# Antibody edits against a tail fiber assembly protein

The target is a tail fiber assembly protein from Enterobacterales, possibly a single domain of it. The site spans helices, strands and loops, mixing aromatic and aliphatic side chains with polar and charged ones.

Target sequence: MMKYLYVNNLAYPYELKSLYVEKGEWPEEKGVDIDEVIFREYFYDTPPEGKYRCVGEDGLPAWVDIPPPTREEQIG

Starting antibody Fv: VH: QVQLVQSGAEVKKPGASVKVSCKASGYTLRYYLIHWVRQAPGQGLEWMGYIDSQNGITKYNEKFKGKATMTSDTSASTAYMELSSLRSDDTAVYYCARPRLNYLGGLAYWGQGTTVTVSS VL: DIVMTQSPSTLSASVGDRVTITCKASQSIFFFLAWYQQKPGKAPKLLISDASVLQSGVPSRFSGSGSGTEFTLTISSLQPDDFATYFCQQNVFLPETFGQGTKLEIK

Predicted starting complex, target first:
């Protein structure tokens, strides 16, 4: 099962790590490893209605409610 | 019902600037990237870069650094791309597009395109 | 930059034909490959994401396969609406890059 490095709300496939390293683009941050099941839920499947992916407190991806527009954001 | 509507066609002289707008509806602009893609007449598609409307962070194709400036105004639900110091080879259709997911996936939603013509 | 090379550049075919378009990446992109259809004067339309995932509203005669460096788009029984230009795109390395396009024409 292929694993991914999850950091800064992005997933980097370990299968491509050597290519990222060659380019100097593999993340230097520690991050967390996620399996294919977690990757599919957050990076492949349709998000739950009204939610977007963010970095959770445990460093794993989490679904967070999209807040309604503030009065300032609604201008008018 | 996600929709991206771009500003109208522009005709410019060399050396001028143009600012293309991309108004988003049916979703909240802040939470998704906006990509910009160009297509010169009779040519293929060329990725120019993206903007993350949440924090204003941009990634440019190096070819367009210094040429293109991408911004967004989340209160107006609109992304912008400004092209500076226009030359005749900047003549193209410019598209905004949004990924299927908030940072990844293929570009599922496209604006109708904005034709920019640069002629002497 | 990752170079995406499509073949053929132009393909002539008849309604009912099975057609295959190939996309080759200069380096492995795992499965992070999208296919688009574009008709003259229109924006591209996403057909397939992640090499093989058919998008909502796209007819099931379209399919994608491949991983690593070689990918195919297949139309199992060509319809009149399918005459268009097709682009592949990798979206895992920056800058993101498109293939040069394959024009599918009526024979």
């Amino acid at each position: 099962m292929m694993k991914y490095l999850y950091v800064n709300n992005l997933a980097y496939p370990y299968e491509l790590k050597s290519l990222y390293v060659e380019k100097g683009e593999w993340p230097e941050e520690k991050g967390v490893d996620i399996d294919e099941v977690i990757f599919r839920e957050y990076f492949y499947d349709t998000p739950p209605e009204g939610k977007y992916r963010c970095v959770g407190e445990d460093g794993l991806p989490a679904w967070v409610d999209i807040p309604p527009p503030t009065r300032e954001e609604q201008i008018g | 019902q996600v929709q991206l509507v771009q500003s109208g066609a522009e005709v410019k002289k060399p050396g001028a600037s143009v600012k293309v707008s991309c108004k988003a509806s049916g979703y909240t602009l802040r939470y998704y990237l906006i990509h910009w893609v160009r297509q010169a007449p009779g040519q293929g598609l060329e990725w120019m870069g993206y903007i993350d409307s949440q924090n204003g962070i941009t990634k440019y194709n190096e070819k367009f650094k210094g040429k293109a400036t991408m911004t967004s105004d989340t209160s107006a639900s609109t992304a912008y791309m400004e092209l500076s110091s226009l030359r005749s080879d900047d003549t193209a259709v410019y598209y905004c597009a949004r990924p299927r997911l908030n940072y990844l996936g293929g570009l599922a939603y496209w604006g109708q395109g904005t034709t920019v013509t640069v002629s002497s | 930059d990752i170079v995406m090379t499509q073949s053929p550049s132009t393909l002539s075919a008849s309604v009912g034909d099975r057609v295959t378009i190939t996309c080759k990446a200069s380096q492995s992109i795992f499965f992070f490959l999208a296919w688009y259809q574009q008709k003259p004067g229109k924006a591209p339309k996403l057909l397939i994401s992640d090499a093989s995932v058919l998008q909502s509203g796209v007819p099931s005669r379209f399919s994608g396969s491949g991983s690593g460096t070689e990918f195919t788009l297949t139309i199992s029984s060509l319809q009149p609406d399918d005459f268009a230009t097709y682009f592949c795109q990798q979206n895992v390395f920056l800058p993101e890059t498109f293939g040069q396009g394959t024009k599918l024409e009526i024979k």

Residues are numbered sequentially along each chain, not by an antibody convention. Every structure here is computed, and every outcome comes from comparing predicted interfaces rather than from measurement. Each mutant is built on and compared with the baseline, the best design so far.

## Heavy-chain Leu104 to Gln

What happens when heavy-chain Leu104, in CDR-H3, becomes Gln?

Prediction: The mutant outperforms the start in silico and becomes the baseline. Leucine rests against target Phe43. Glutamine keeps that contact, reaches target Leu10 and hydrogen-bonds to the backbone of target Ala11, suggesting that a polar tip is useful beside this strand.

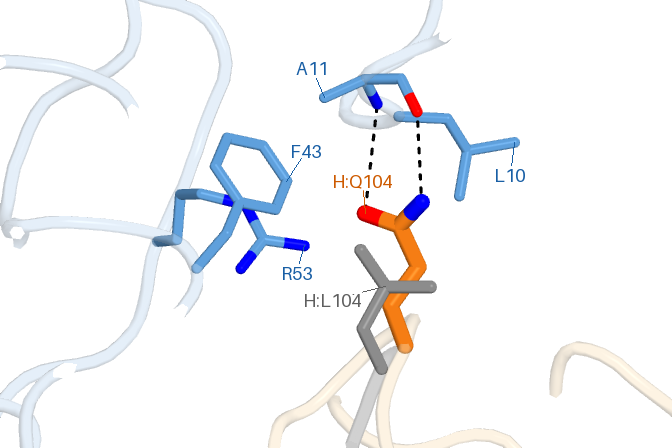
Heavy-chain Leu104 to Gln, with the old side chain gray, the new one orange, and target Leu10, Ala11, Phe43 and Arg53 blue. Throughout, dashed lines are the polar contacts of just the one model drawn; a bond that most other predictions lack is treated as absent in the text.

## Heavy-chain Arg100 to Glu and Tyr103 to Arg

How do Arg100 to Glu and Tyr103 to Arg fare together in CDR-H3?

Prediction: They come out far behind in the prediction. In the baseline, Arg100 hydrogen-bonds to the backbone of target Tyr44, and Tyr103 lies against target Asn9 and Leu10. The mutant cannot be placed reliably, so its contacts are unknown and neither edit can be singled out.

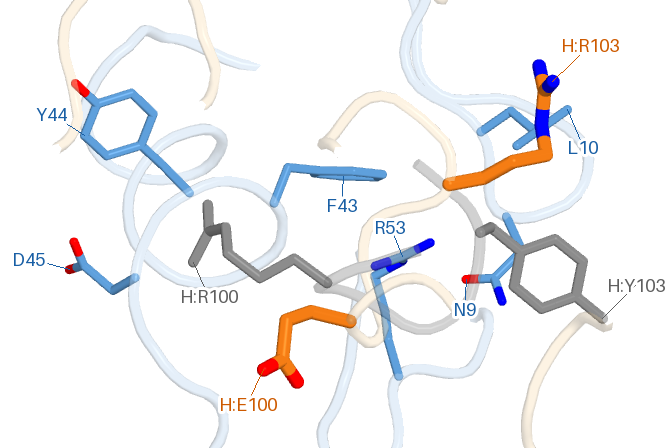
Heavy-chain Arg100 to Glu and Tyr103 to Arg, with target Asn9, Leu10 and Tyr44.

## Heavy-chain Leu101 to Phe

What does Leu101 to Phe do in CDR-H3?

Prediction: It underperforms in silico by a wide margin. Leucine fits against target Phe43 and Pro47, whereas the mutant has no dependable modelled arrangement. Phenylalanine is also hydrophobic, so its broad, rigid shape may be the difficulty.

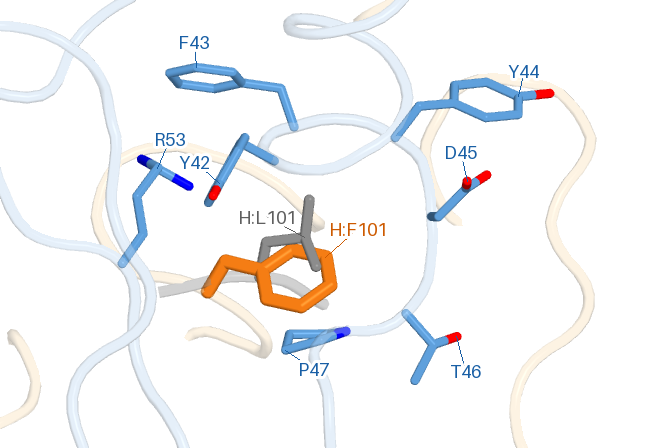
Heavy-chain Leu101 to Phe, with target Phe43, Tyr44 and Pro47.

## Heavy-chain Arg100 to Tyr

How does CDR-H3 respond to Arg100 to Tyr?

Prediction: This mutant comes out behind in the prediction. The hydrogen bond to the target's Tyr44 backbone gives way to packing and a hydrogen bond with target Thr46, while light-chain Phe30 loses target Pro13. The new contacts apparently do not repay those losses.

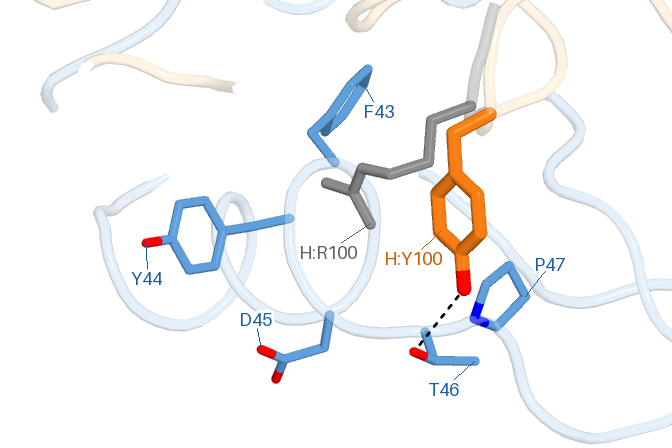
Heavy-chain Arg100 to Tyr, with target Tyr44 and Thr46.

## Heavy-chain Asn102 to Asp

What follows from Asn102 to Asp, which adds a negative charge to CDR-H3?

Prediction: The edit underperforms in silico. A salt bridge with target Arg53 replaces a hydrogen bond to that residue's backbone. Heavy-chain Tyr103 leaves target Asn9 for Ala11 and Phe43, and heavy-chain Gln104 loses target Leu10 and Phe43. This rearrangement may cost more than the charge pair provides.

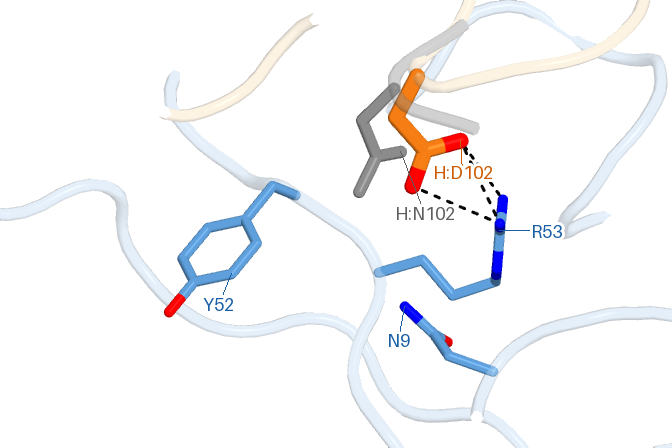
Heavy-chain Asn102 to Asp, with target Asn9, Tyr52 and Arg53.

## Heavy-chain Asn102 to Gln and light-chain Asp50 to Lys

What if Asn102 to Gln in CDR-H3 accompanies Asp50 to Lys in CDR-L2?

Prediction: The pair comes out far behind in the prediction. Beforehand, Asn102 bonds to the backbone of target Arg53 and Asp50 touches target Tyr44. One edit lengthens an amide and the other reverses a charge, but with no trustworthy placement of the mutant, the cause stays open.

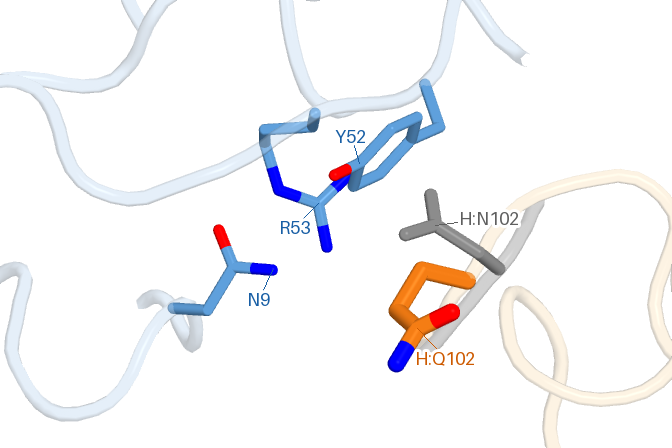
Heavy-chain Asn102 to Gln, with target Asn9, Tyr52 and Arg53.

## Light-chain Gln27 to Ile

How does Gln27 to Ile fare in CDR-L1?

Prediction: Isoleucine underperforms glutamine in silico. Both the polar and the hydrophobic side chain lean on target Leu19, so the contacts do not explain the difference.

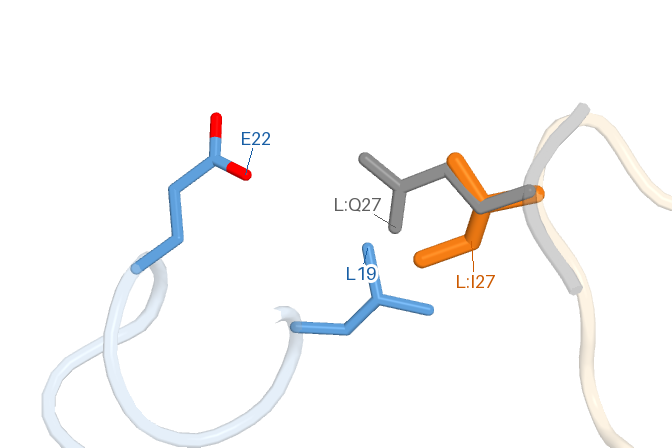
Light-chain Gln27 to Ile, with target Leu19 and Glu22.

## Heavy-chain Arg100 to Val

What is the effect of Arg100 to Val in CDR-H3?

Prediction: Valine comes out behind in the prediction. Its short, nonpolar side chain cannot replace arginine's hydrogen bond to the backbone of target Tyr44, and it finds no lasting contact of its own. That loss probably accounts for the result.

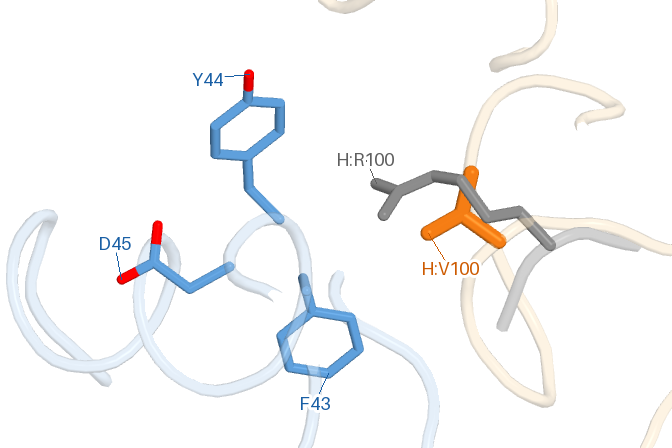
Heavy-chain Arg100 to Val, with target Phe43, Tyr44 and Asp45.

## Heavy-chain Tyr103 to Phe and light-chain Phe31 to Ile

What comes of pairing Tyr103 to Phe in CDR-H3 with Phe31 to Ile in CDR-L1?

Prediction: The mutant is about level in silico, and the baseline stays. Phe103 still covers target Asn9 and Leu10, suggesting that the hydroxyl is dispensable. Light-chain position 31 switches from target Phe39 to Tyr44. Elsewhere, heavy-chain Asn102 gains target Tyr52 and light-chain Phe30 loses target Pro13, so the changes may also offset one another.

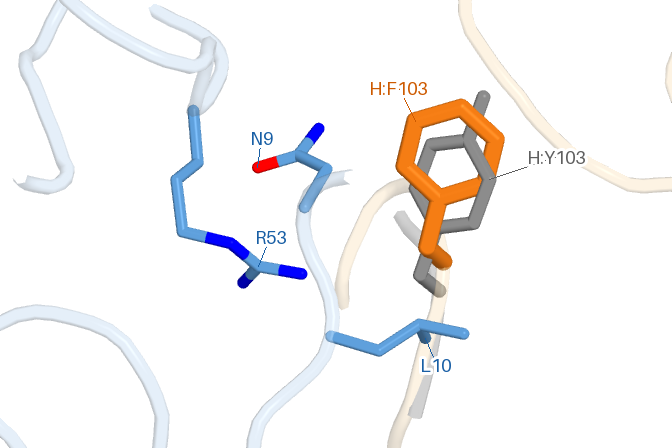
Heavy-chain Tyr103 to Phe, with target Asn9, Leu10 and Arg53.

## Light-chain Val53 to Arg

What does Val53 to Arg do in CDR-L2?

Prediction: It comes out far ahead in the prediction and joins heavy-chain Gln104 in the baseline. Valine only rests against target Tyr44. Arginine keeps that packing and adds hydrogen bonds to the target's Tyr44 backbone and Thr46, so its reach and polar tip probably supply the gain. Meanwhile, heavy-chain Gln104 loses target Leu10, and heavy-chain Asn102 now bonds to target Arg53 through its own backbone instead of the target's.

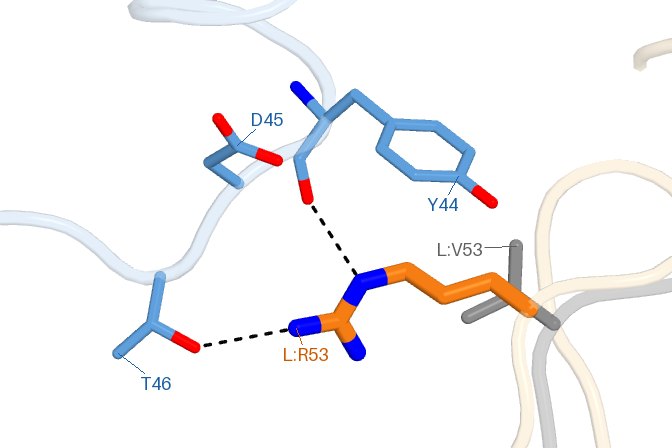
Light-chain Val53 to Arg, with target Tyr44, Asp45 and Thr46.

## Heavy-chain Leu101 to Lys and light-chain Phe30 to Ser

How do Leu101 to Lys in CDR-H3 and Phe30 to Ser in CDR-L1 combine?

Prediction: Together they greatly underperform in silico. Lysine retains target Phe43 and Pro47, adding Tyr44 and a hydrogen bond to the Asp45 backbone. Serine keeps target Leu16, loses Pro13 and trades packing against Glu15 for a hydrogen bond. Heavy-chain Asn102 loses its bond to target Arg53. Placing a charge on a hydrophobic patch may be costly, though neither edit is tested alone.

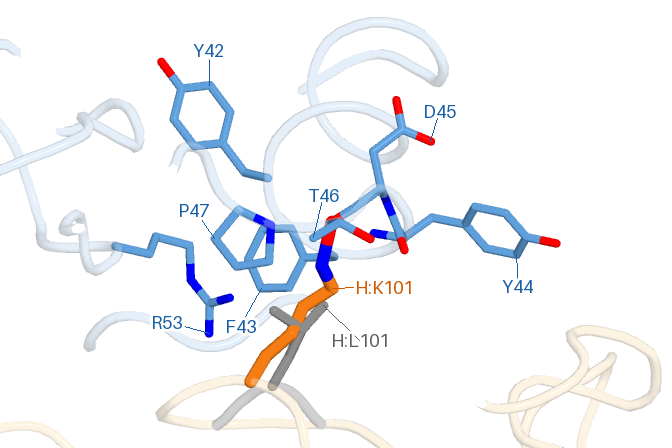
Heavy-chain Leu101 to Lys, with target Phe43, Tyr44, Asp45 and Pro47.

## Heavy-chain Leu101 to Asp

What happens with Leu101 to Asp in CDR-H3?

Prediction: Aspartate comes out behind in the prediction. It keeps target Pro47 but loses Phe43. Heavy-chain Arg100 gains a hydrogen bond to the target's Asp45 backbone, while light-chain Arg53 loses its bond to target Thr46. A short, charged side chain seems a poor partner for this nonpolar surface.

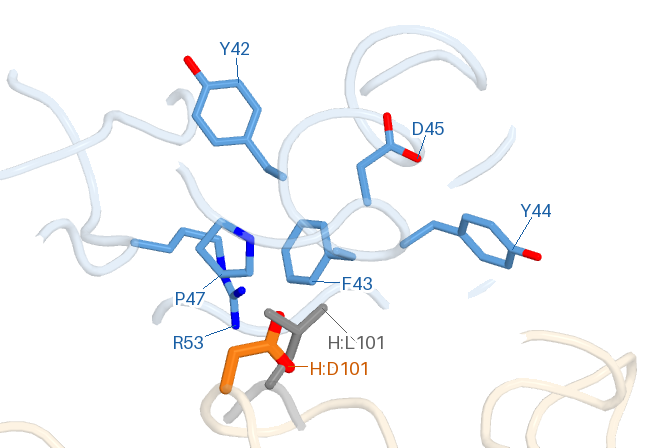
Heavy-chain Leu101 to Asp, with target Phe43, Asp45 and Pro47.

## Heavy-chain Gln104 to Tyr and light-chain Phe30 to Asn

What if Gln104 to Tyr in CDR-H3 comes with Phe30 to Asn in CDR-L1?

Prediction: The pair outperforms the baseline in silico, and both edits are carried forward. Gln104 by now touches only target Phe43. Tyrosine spans target Leu10, Phe43 and Arg53 and hydrogen-bonds to the Ala11 backbone. Asn30 keeps target Leu16 and hydrogen-bonds to Glu15 rather than packing against it, though both it and light-chain Val92 lose target Pro13. Each new residue combines packing with a polar contact, so either could be responsible.

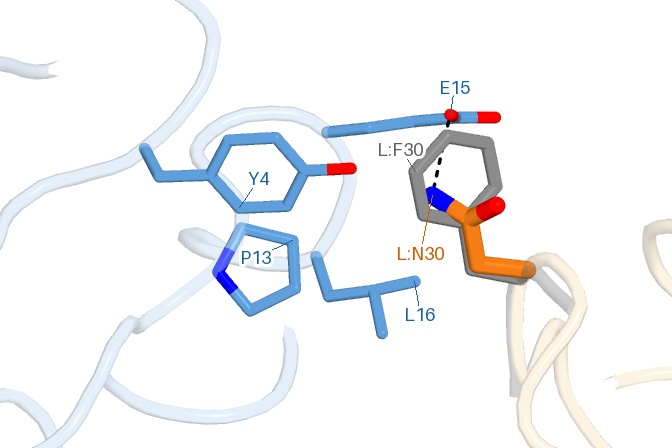
Light-chain Phe30 to Asn, with target Pro13, Glu15 and Leu16.

## Heavy-chain Leu101 to Val and light-chain Val92 to Tyr

How do Leu101 to Val in CDR-H3 and Val92 to Tyr in CDR-L3 fare?

Prediction: This mutant comes out far behind in the prediction. The shorter Val101 keeps target Pro47 but loses Phe43 and Tyr44. Tyr92 gains target Pro13 and Glu15, yet gives up the hydrogen bond from its backbone to target Tyr20. Heavy-chain Asn102 and Tyr104 both lose target Arg53, and Tyr104 also loses target Leu10. A new salt bridge from light-chain Asp1 to target Lys23 apparently cannot compensate, and each edit's share is unclear.

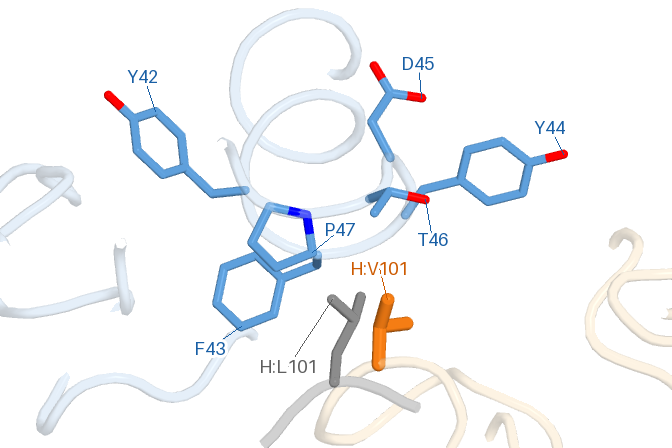
Heavy-chain Leu101 to Val, with target Phe43, Tyr44 and Pro47.

## Heavy-chain Arg100 to Pro and light-chain Phe93 to Leu

What results from Arg100 to Pro in CDR-H3 plus Phe93 to Leu in CDR-L3?

Prediction: The combination underperforms heavily in silico. Proline loses the bond to the target's Tyr44 backbone and makes no persistent contact. Leu93 holds target Leu19 and Tyr20 but not Leu16 or Lys23. Heavy-chain Tyr104 trades target Leu10 and Arg53 for Phe39, and light-chain Asn30 loses target Leu16. Despite some new contacts elsewhere, a constrained loop, a missing ring or both may spoil the fit.

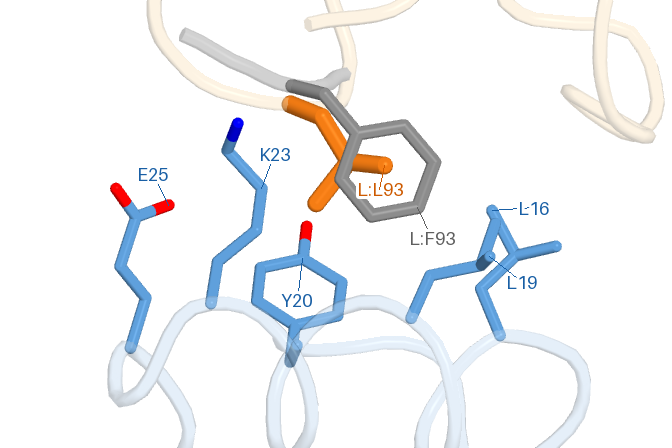
Light-chain Phe93 to Leu, with target Leu16, Leu19, Tyr20 and Lys23.

## Heavy-chain Tyr103 to Arg and Tyr104 to Gln

How does CDR-H3 respond to Tyr103 to Arg alongside Tyr104 to Gln?

Prediction: The mutant comes out behind in the prediction. Arg103 keeps target Leu10 and adds Asn9. Gln104 touches target Leu10 and Phe43 but lacks tyrosine's contacts with target Arg53 and Ala11, and heavy-chain Leu101 loses target Tyr44. This fits a preference for tyrosine at 104, although Arg103 could also contribute.

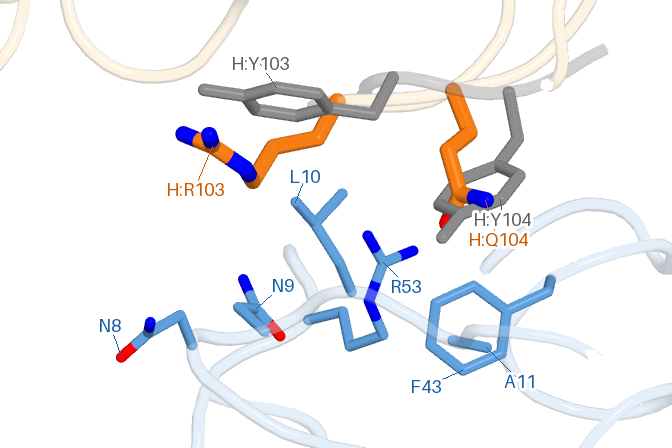
Heavy-chain Tyr103 to Arg and Tyr104 to Gln, with target Asn9, Leu10, Ala11, Phe43 and Arg53.

## Heavy-chain Tyr104 to Met and light-chain Arg53 to Tyr

What do Tyr104 to Met in CDR-H3 and Arg53 to Tyr in CDR-L2 do together?

Prediction: They underperform in silico by a large margin. Methionine lies against target Phe39 and Phe43, losing Leu10, Arg53 and the Ala11 hydrogen bond. Light-chain Tyr53 still meets target Tyr44 but makes no bond to Thr46. Both positions are left with packing alone, which may explain the drop despite contacts gained elsewhere.

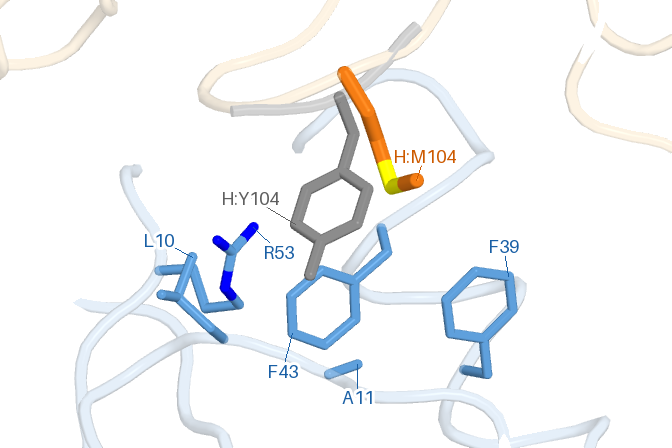
Heavy-chain Tyr104 to Met, with target Leu10, Ala11, Phe39, Phe43 and Arg53.

## The overall best design

The best design carries heavy-chain Leu104 to Tyr, light-chain Phe30 to Asn and light-chain Val53 to Arg. It comes out far ahead of the start in the prediction, with a confidently modelled interface, though whether it really binds is unknown.

Its sequence: VH: QVQLVQSGAEVKKPGASVKVSCKASGYTLRYYLIHWVRQAPGQGLEWMGYIDSQNGITKYNEKFKGKATMTSDTSASTAYMELSSLRSDDTAVYYCARPRLNYYGGLAYWGQGTTVTVSS VL: DIVMTQSPSTLSASVGDRVTITCKASQSINFFLAWYQQKPGKAPKLLISDASRLQSGVPSRFSGSGSGTEFTLTISSLQPDDFATYFCQQNVFLPETFGQGTKLEIK

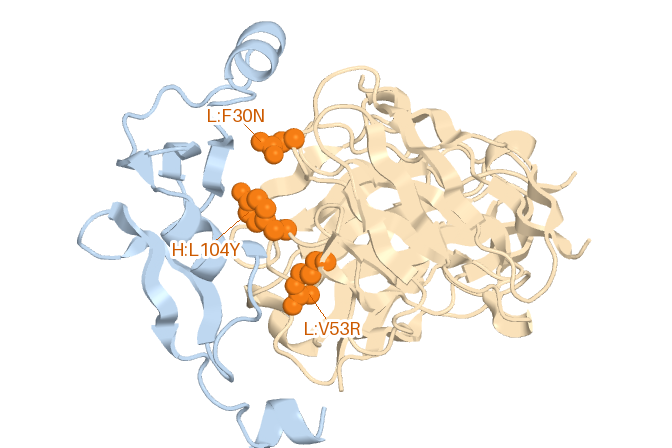
The whole final complex, with the target pale blue, the binder pale orange and the side chains that differ from the start as orange spheres.

## What does this target want from a binder?

The predictions favor hydrophobic packing supported by hydrogen bonds, often to the target's backbone. Along target Phe43 to Pro47, they favor arginine's long, hydrogen-bonding side chain at light-chain 53 and heavy-chain 100, with a medium-sized aliphatic leucine at heavy-chain 101. Light-chain Arg53 gives the clearest gain from a single edit.

Near target Leu10, Ala11 and Arg53, they favor neutral Asn at heavy-chain 102, a ring at 103, and a side chain at 104 that both packs and hydrogen-bonds. Tyrosine does best at 104, though its gain comes together with light-chain Asn30, which bonds to target Glu15.

Around target Pro13 to Lys23, the favored design keeps light-chain Gln27, the small Val92 and the aromatic Phe32 and Phe93. Evidence is thinner here, since Phe32 is never edited and positions 92 and 93 change only in double mutants.

The predictions argue against charged, bulkier or shorter residues at heavy-chain 101, against replacing either of those arginines, and against gaining a salt bridge or hydrogen bond at the expense of the surrounding packing.